# Fitting a minibinder to the loops of a B30.2/SPRY domain

How do you grip a surface that is greasy in one spot and charged right beside it? This B30.2/SPRY domain-containing protein from Elasmobranchii, the sharks and rays, offers loops that mix aromatic rings, charged side chains and exposed backbone. A binder has to cover the rings without stranding polar groups that would otherwise be satisfied by water.

The target sequence, which may be one domain of a larger protein: MCFPVPALLTLDPLTANAHLILSGDGTEVKVGEKQEDIPDNPERFSRWLSVLASEGYTSGRHSWEVDVGDSTVWQLGVAKASVPRKRGFAPFHWQESRKFFTPEPQAGVWALALQDGDYTALTSPPIELQVKNKLRRLGVFLDYSEGQVSFYNADDVSHLYTFKDTFTEAIYPYFYIAHKGDTLKLISLGL

The starting binder, a helical protein of 63 residues: MSKEAEKIYKELAELLAESRFGLGYKEWVMSPDYVKETAKDDGIELSEEEIQEVIEALKKEFQ

Structure prediction before any mutation:
Amino acid sequence: MCFPVPALLTLDPLTANAHLILSGDGTEVKVGEKQEDIPDNPERFSRWLSVLASEGYTSGRHSWEVDVGDSTVWQLGVAKASVPRKRGFAPFHWQESRKFFTPEPQAGVWALALQDGDYTALTSPPIELQVKNKLRRLGVFLDYSEGQVSFYNADDVSHLYTFKDTFTEAIYPYFYIAHKGDTLKLISLGL
Amino acid sequence: MSKEAEKIYKELAELLAESRFGLGYKEWVMSPDYVKETAKDDGIELSEEEIQEVIEALKKEFQ
């Protein structure tokens, strides 16, 4: 088991959509009412209910887990540093739109999604994943030099999907959550 | 509704009709802040009444 020394990951409040409520220790996020006096800084997602972790990676191997609990709508994985922050949602396959963005590898997002009871890998086009049991905890493994992002069910260590690409920017853990009442919790590995 | 509000309604209706994202996505797209930001991208400032008219029209069609 090739496992780097665990580091505590926290969510970066500067990138969080103003409707996302982060816990005081920066490890949980839920959708709430828009917070007053939140600046619209360049790093902040304004059109996607997304947030990045505080640390981005330019080398090495990294892993974390996300407790998704009973959440019904999420996207989880990694994003490049330059992922659009201010562009709205786009129909699948729109290209070169200055107003729109689709979460896929070409746009700098490598993620799995849960929506309407279906798990998908956010490829172009998206691929439905066969997940026998509802996921409670998603494991994510990043190998920067190999350009790999792997996903597994953390409860039984079964593999779900692996993206293979070439990374040229800092790569950040990426979190999207859209249904009110749902919560995501970033879990430090216990080793 | 105003011509500006109708432009924003049509843009969001097209997005919702073509989107593969589910219920949480639709709720956010139909939110006041999402409508306001979409208008801002077009250089349009909608009144609160106009924003609500867009949202009501989207909900009638997509909910």

Every structure and change in binding here is computed, and none is measured. Each design mutates the current lead and is compared with it.

## Around the target's Phe89

The first design changes leucine 15 to isoleucine, tryptophan 28 to methionine and aspartate 42 to leucine, and its predicted affinity is compromised. In the starting binder, Leu15 and Trp28 both lean on the target's Phe89, Trp28 hydrogen-bonds to the backbone of its Arg47, and Asp42 pairs with its Lys99. The variant finds no reliable pose, and the blame could lie with any of the three.

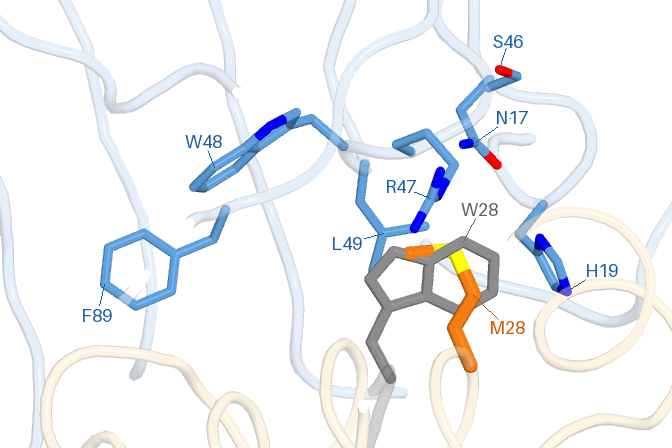
Tryptophan 28 to methionine near the target's His19, Arg47 and Phe89, with the old side chain gray, the new one orange and target residues blue. In every panel, a dashed line is a polar contact in that particular model; the text counts only contacts that most of the models share.

According to the structural model, tyrosine 25 to glutamine increases binding. This binder loop position used to rest on the target's Phe89. In a shifted pose, the glutamine touches the target's Val73 and hydrogen-bonds to its Gln115 and Tyr176. A slim amide, able to both donate and accept hydrogen bonds, probably suits these polar neighbors better than a ring. This becomes the current lead.

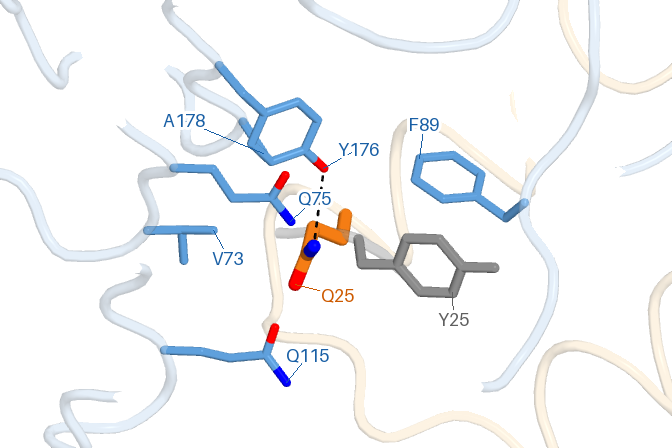
Tyrosine 25 to glutamine, with the target's Val73, Phe89, Gln115 and Tyr176.

The leucine 15 to phenylalanine variant looks like a far worse binder in the prediction. The new ring on the first helix keeps the target's Phe89 and adds its Pro91, but the pose moves, and the binder's Gln25 loses its hydrogen bond to the target's Gln115. The local gain seems to cost contacts elsewhere.

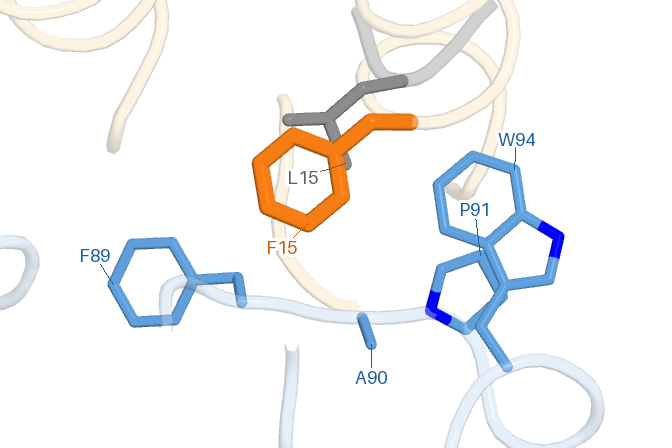
Leucine 15 to phenylalanine beside the target's Phe89 and Pro91.

## The second helix and its neighbors

Introduced into the binder, arginine 20 to leucine sharply lowers the predicted affinity. The arginine forms a salt bridge with the target's Asp118 and uses its backbone to bond to the target's Gln115. With leucine, no convincing pose emerges. Leucine has the same backbone, so the likelier trouble is a greasy side chain beside acidic residues.

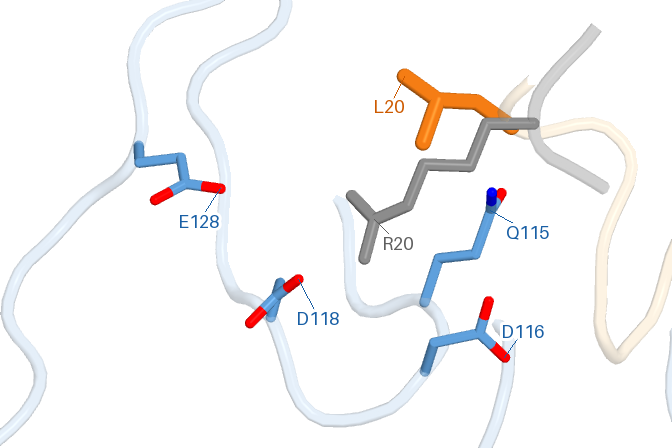
Arginine 20 to leucine, laid onto the earlier pose, near the target's Gln115, Asp116 and Asp118.

Glycine 22 to alanine, glycine 24 to alanine and tryptophan 28 to tyrosine together decrease modelled binding. The binder's Ala24 meets the target's Gln115, while its Tyr28 bonds to the target's Asn17 and Ser46 but gives up the tryptophan's contact with Phe89. As the pose shifts, the binder's Val29 also leaves that ring, and its Gln25 changes partners. No single cause stands out.

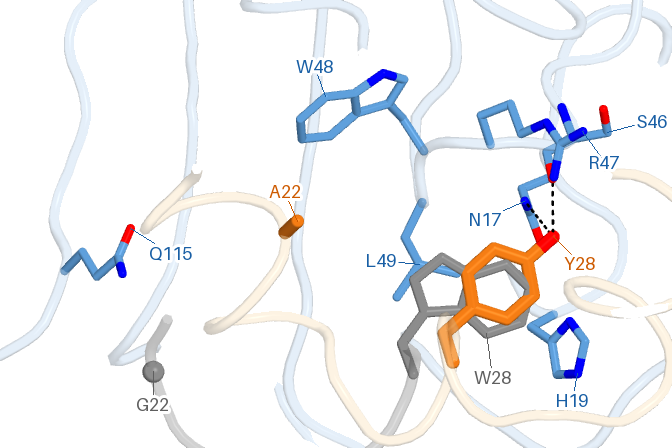
Tryptophan 28 to tyrosine and glycine 22 to alanine, with the target's Asn17, Ser46, Trp48 and Gln115.

With glutamate 18 to glutamine, phenylalanine 21 to asparagine and aspartate 33 to asparagine, the binder is expected to do much worse. The original residues respectively bond to the target's His93, cover its Phe89 and form a salt bridge with its Lys34. Two charges and a ring vanish at once, and the variant cannot be placed with confidence.

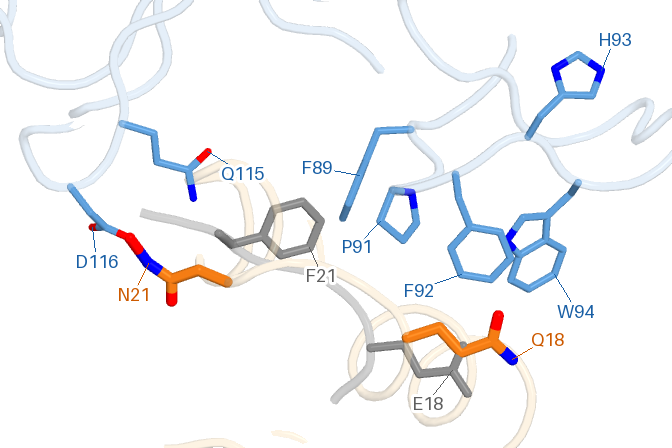
Glutamate 18 to glutamine and phenylalanine 21 to asparagine near the target's Phe89 and His93.

Combining glycine 24 to alanine, tryptophan 28 to tyrosine and glutamate 37 to leucine improves the predicted affinity. The binder's Ala24 sits against the target's Ala178, backbone bonded to backbone, and its Tyr28 bonds to the backbone of the target's Ser46. On the fourth helix, Leu37 keeps the glutamate's contact with the target's Arg47 while removing a negative charge close to the target's Asp40, which may relieve repulsion. All three carry forward in the new lead.

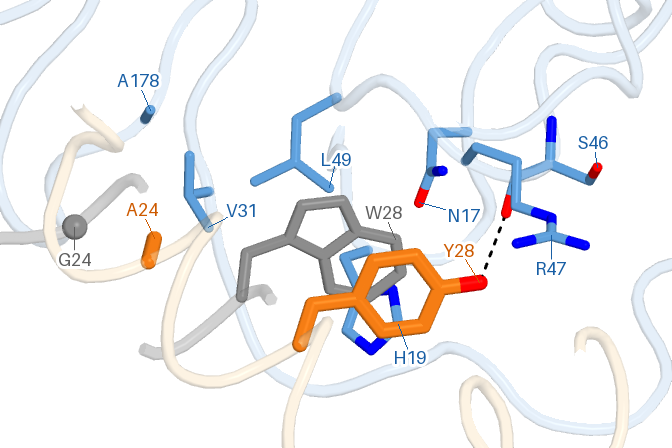
Tryptophan 28 to tyrosine and glycine 24 to alanine, with the target's His19, Ser46, Arg47 and Ala178.

Phenylalanine 21 to serine leaves modelled binding about where it was. The binder's ring no longer covers the target's Phe89, and the serine touches its Trp48. Backbone bonds to the target's Ala178 disappear, but new contacts with its Gln115 and Tyr176 may compensate. The lead keeps phenylalanine.

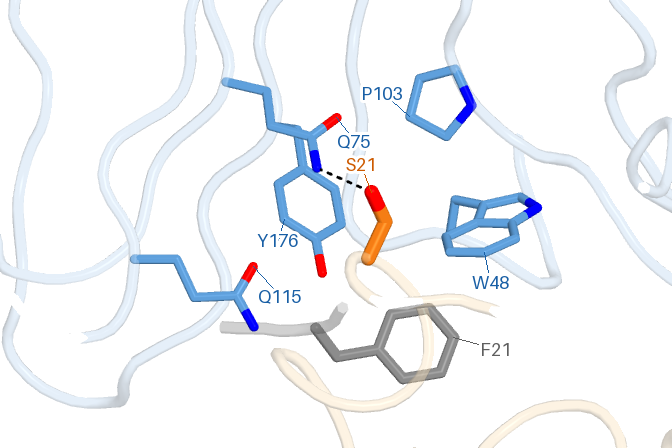
Phenylalanine 21 to serine, with the old binder laid onto the new pose, near the target's Trp48 and Gln115.

A variant with glutamate 14 to lysine, leucine 15 to tyrosine and arginine 20 to lysine looks neither better nor worse in the model. The binder's Lys14 and Tyr15 both touch the target's Trp94, so a ring at 15 can be accommodated in this company. Its Lys20 loses the arginine's salt bridge, by now made with the target's Asp116, yet keeps a positive charge and the backbone bond to the target's Gln115. The lead is unchanged.

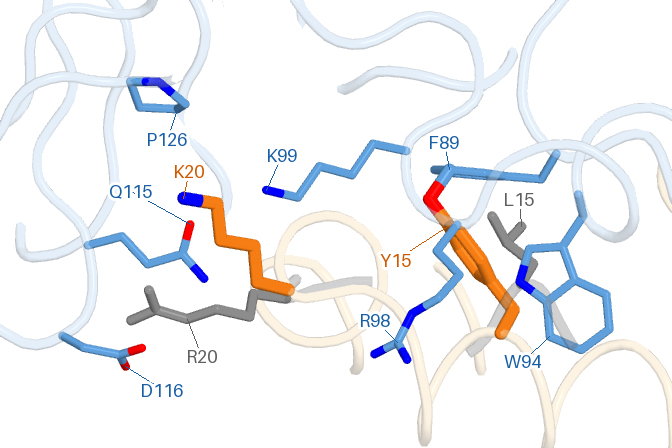
Arginine 20 to lysine and leucine 15 to tyrosine, with the target's Phe89, Trp94, Gln115 and Asp116.

Predicted affinity is conserved with glutamate 11 to arginine, phenylalanine 21 to leucine and aspartate 33 to glutamate. The binder's Arg11 only grazes the target. Its Leu21 still covers the target's Phe89 and takes over the backbone bond to Gln115, while its Glu33 touches the target's Lys34 without the former salt bridge. None is kept.

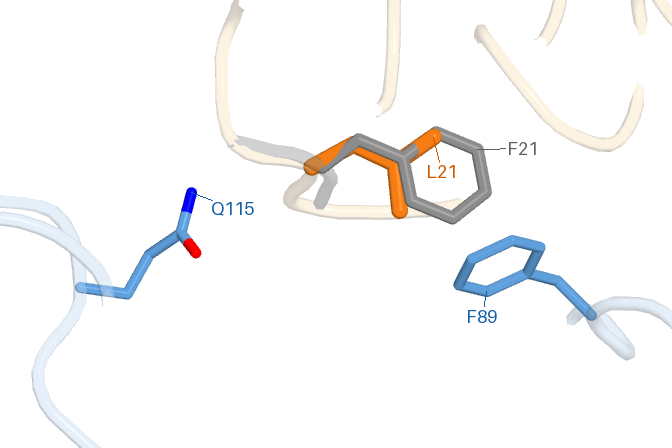
Phenylalanine 21 to leucine, with the target's Phe89 and Gln115.

## Along the target's Ser46 to Leu49

According to the model, glutamine 25 to tyrosine greatly decreases binding. In the current lead, this binder glutamine hydrogen-bonds to the backbone of the target's Arg47 and Leu49. Restoring tyrosine leaves no trustworthy pose, presumably because a bulky ring with one hydroxyl cannot reproduce the amide's bonds.

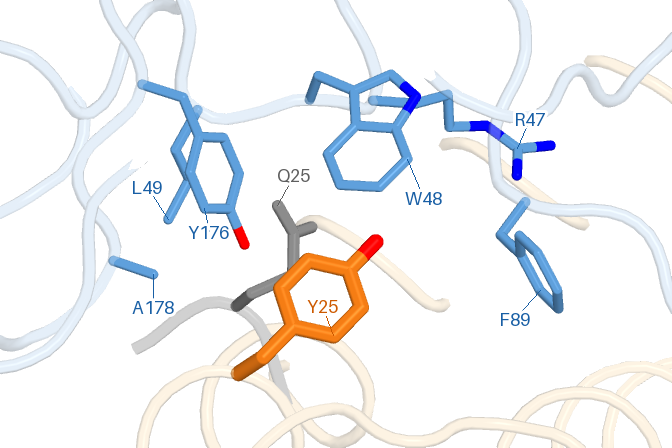
Glutamine 25 to tyrosine beside the target's Arg47, Trp48 and Leu49.

The design with leucine 15 to asparagine, arginine 20 to lysine and leucine 37 to glutamate looks far weaker in the prediction. The binder's Asn15 puts a polar group against the target's Phe89, its Lys20 loses both the salt bridge and the backbone bond, and its Glu37 hardly reaches the target's Arg47. Lysine was tolerated earlier, which casts suspicion on the two lost leucines without separating them.

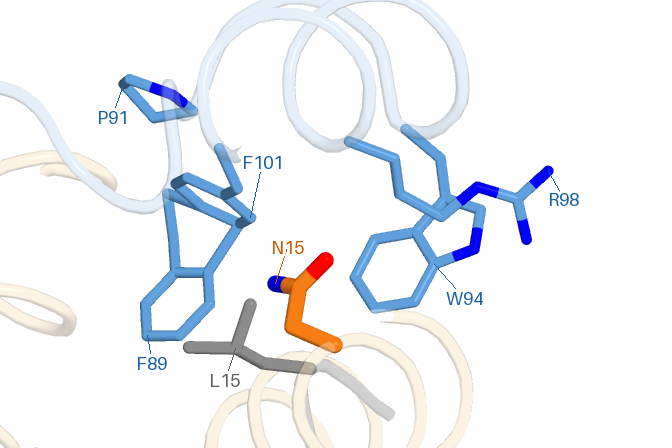
Leucine 15 to asparagine near the target's Phe89, Pro91 and Trp94.

Glycine 22 to leucine, aspartate 33 to tyrosine and tyrosine 34 to isoleucine give a lower predicted affinity. The binder's Leu22 reaches the target's Trp48 and Phe89, its Tyr33 trades the salt bridge with the target's Lys34 for packing and a bond to Ser46, and its Ile34 moves from the target's Arg47 to Phe89. The pose shifts and the binder's Phe21 leaves that ring, perhaps crowded out.

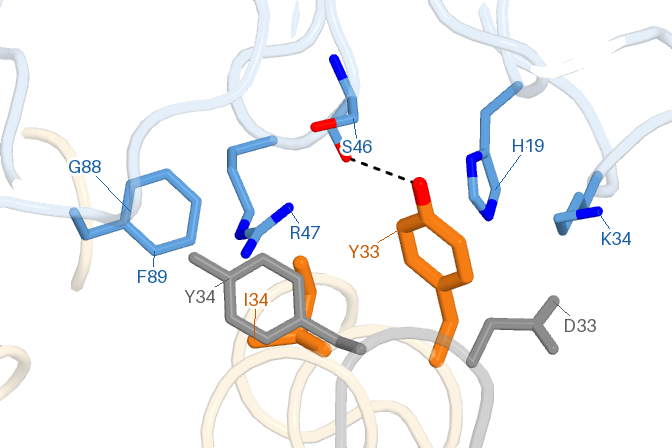
Aspartate 33 to tyrosine and tyrosine 34 to isoleucine, with the target's Lys34, Ser46, Arg47 and Phe89.

## From the second helix to the fourth

On its own, glycine 22 to alanine increases modelled binding and becomes the current lead. Direct contacts do not explain this, since the glycine merely brushes the target and the alanine has no steady partner. Alanine may stabilize the binder's second helix, where Phe21 now reaches the target's Trp48 and Pro103, although the backbone bonds to its Ala178 are lost.

This lead differs from the earlier, predicted weaker combination of Ala22, Ala24 and Tyr28 only by having leucine instead of glutamate at 37. In this setting, the comparison isolates the binder's Leu37 as beneficial.

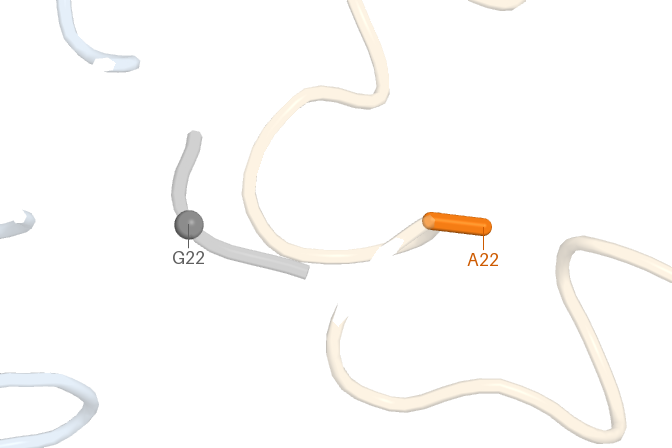
Glycine 22 to alanine, with the old binder laid onto the new pose and no target residue close enough to draw.

The variant with serine 19 to asparagine, threonine 38 to aspartate and serine 47 to threonine looks like a better binder in the model. Where serine only skimmed the target's Phe89, the binder's Asn19 rests on it and bonds to the backbone of the target's Ala90. The binder's Asp38 exchanges a hydrogen bond to the target's Arg47 for a salt bridge with its Arg98, while the binder's position 47 has no lasting contact either way. The first two are plausible contributors, and all three join the lead.

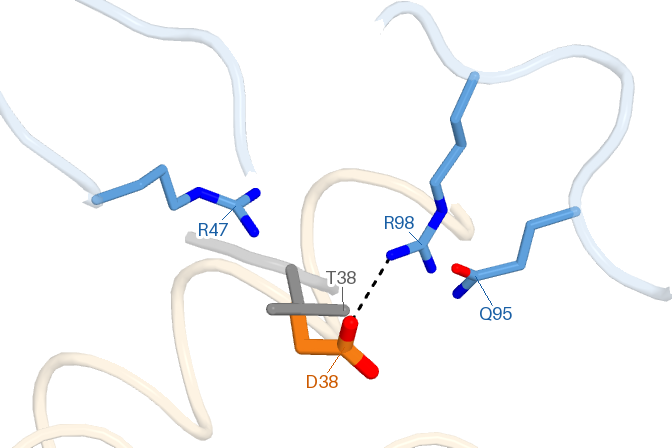
Threonine 38 to aspartate, with the target's Arg47, Gln95 and Arg98.

Introduced together, alanine 22 to asparagine, alanine 24 to glutamine and tyrosine 28 to threonine badly compromise the predicted affinity. The binder adopts a different pose. Its Asn22 leaves the target's Phe89, which the lead's alanine now touches, and its Gln24 takes the backbone partners used by Gln25. Its Thr28 abandons the tyrosine's contacts around the target's His19 and Arg47. The old fit is probably lost through some mix of added bulk and the missing ring.

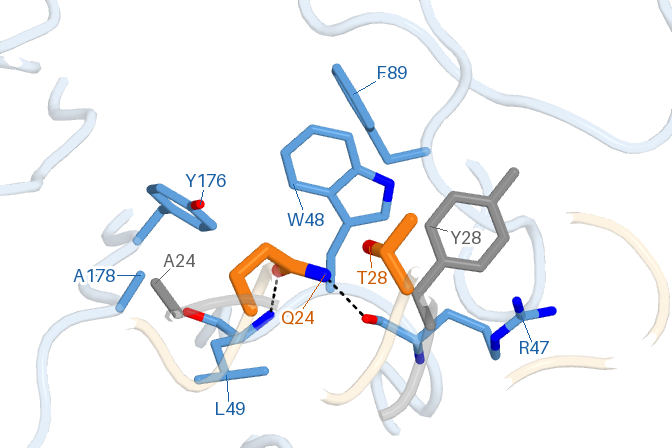
Alanine 24 to glutamine and tyrosine 28 to threonine, with the old binder laid onto the new pose, near the target's Arg47, Leu49 and Phe89.

## What this target wants

The best design is the lead that gained Asn19, Asp38 and Thr47, on top of Ala22, Ala24, Gln25, Tyr28 and Leu37. It is predicted to bind far better than the start, with a confidently modelled interface.

Its sequence: MSKEAEKIYKELAELLAENRFALAQKEYVMSPDYVKLDAKDDGIELTEEEIQEVIEALKKEFQ

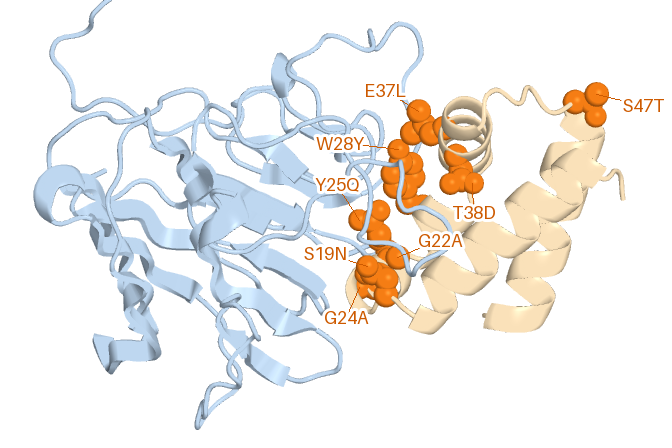
The final complex, with the target pale blue, the binder pale orange and side chains that differ from the start as orange spheres.

The predictions favor a binder that surrounds the target's Phe89, here with Leu15, Asn19, Phe21, Ala22 and Tyr34, and bonds to its exposed loop backbone. The clearest preference is glutamine at binder position 25, whose amide reaches the target's Arg47 and Leu49 backbone and its Tyr176. Alanine suits the binder's 22, and leucine its 37. Alanine at 24 and tyrosine at 28 fit well, though neither was tested alone, while position 21 is fairly forgiving.

Around this core, the models favor matching charges: a positive residue at binder position 20 near the target's acidic patch, and aspartates at 33, 38, 41 and 42 facing the target's Lys34, Arg47 and Arg98. They argue against tyrosine at the binder's 25, leucine at 20, glutamate at 37 and a lone swap to phenylalanine at 15. More tentatively, they discourage anything larger than alanine at 22 and 24, or dropping the ring at 28.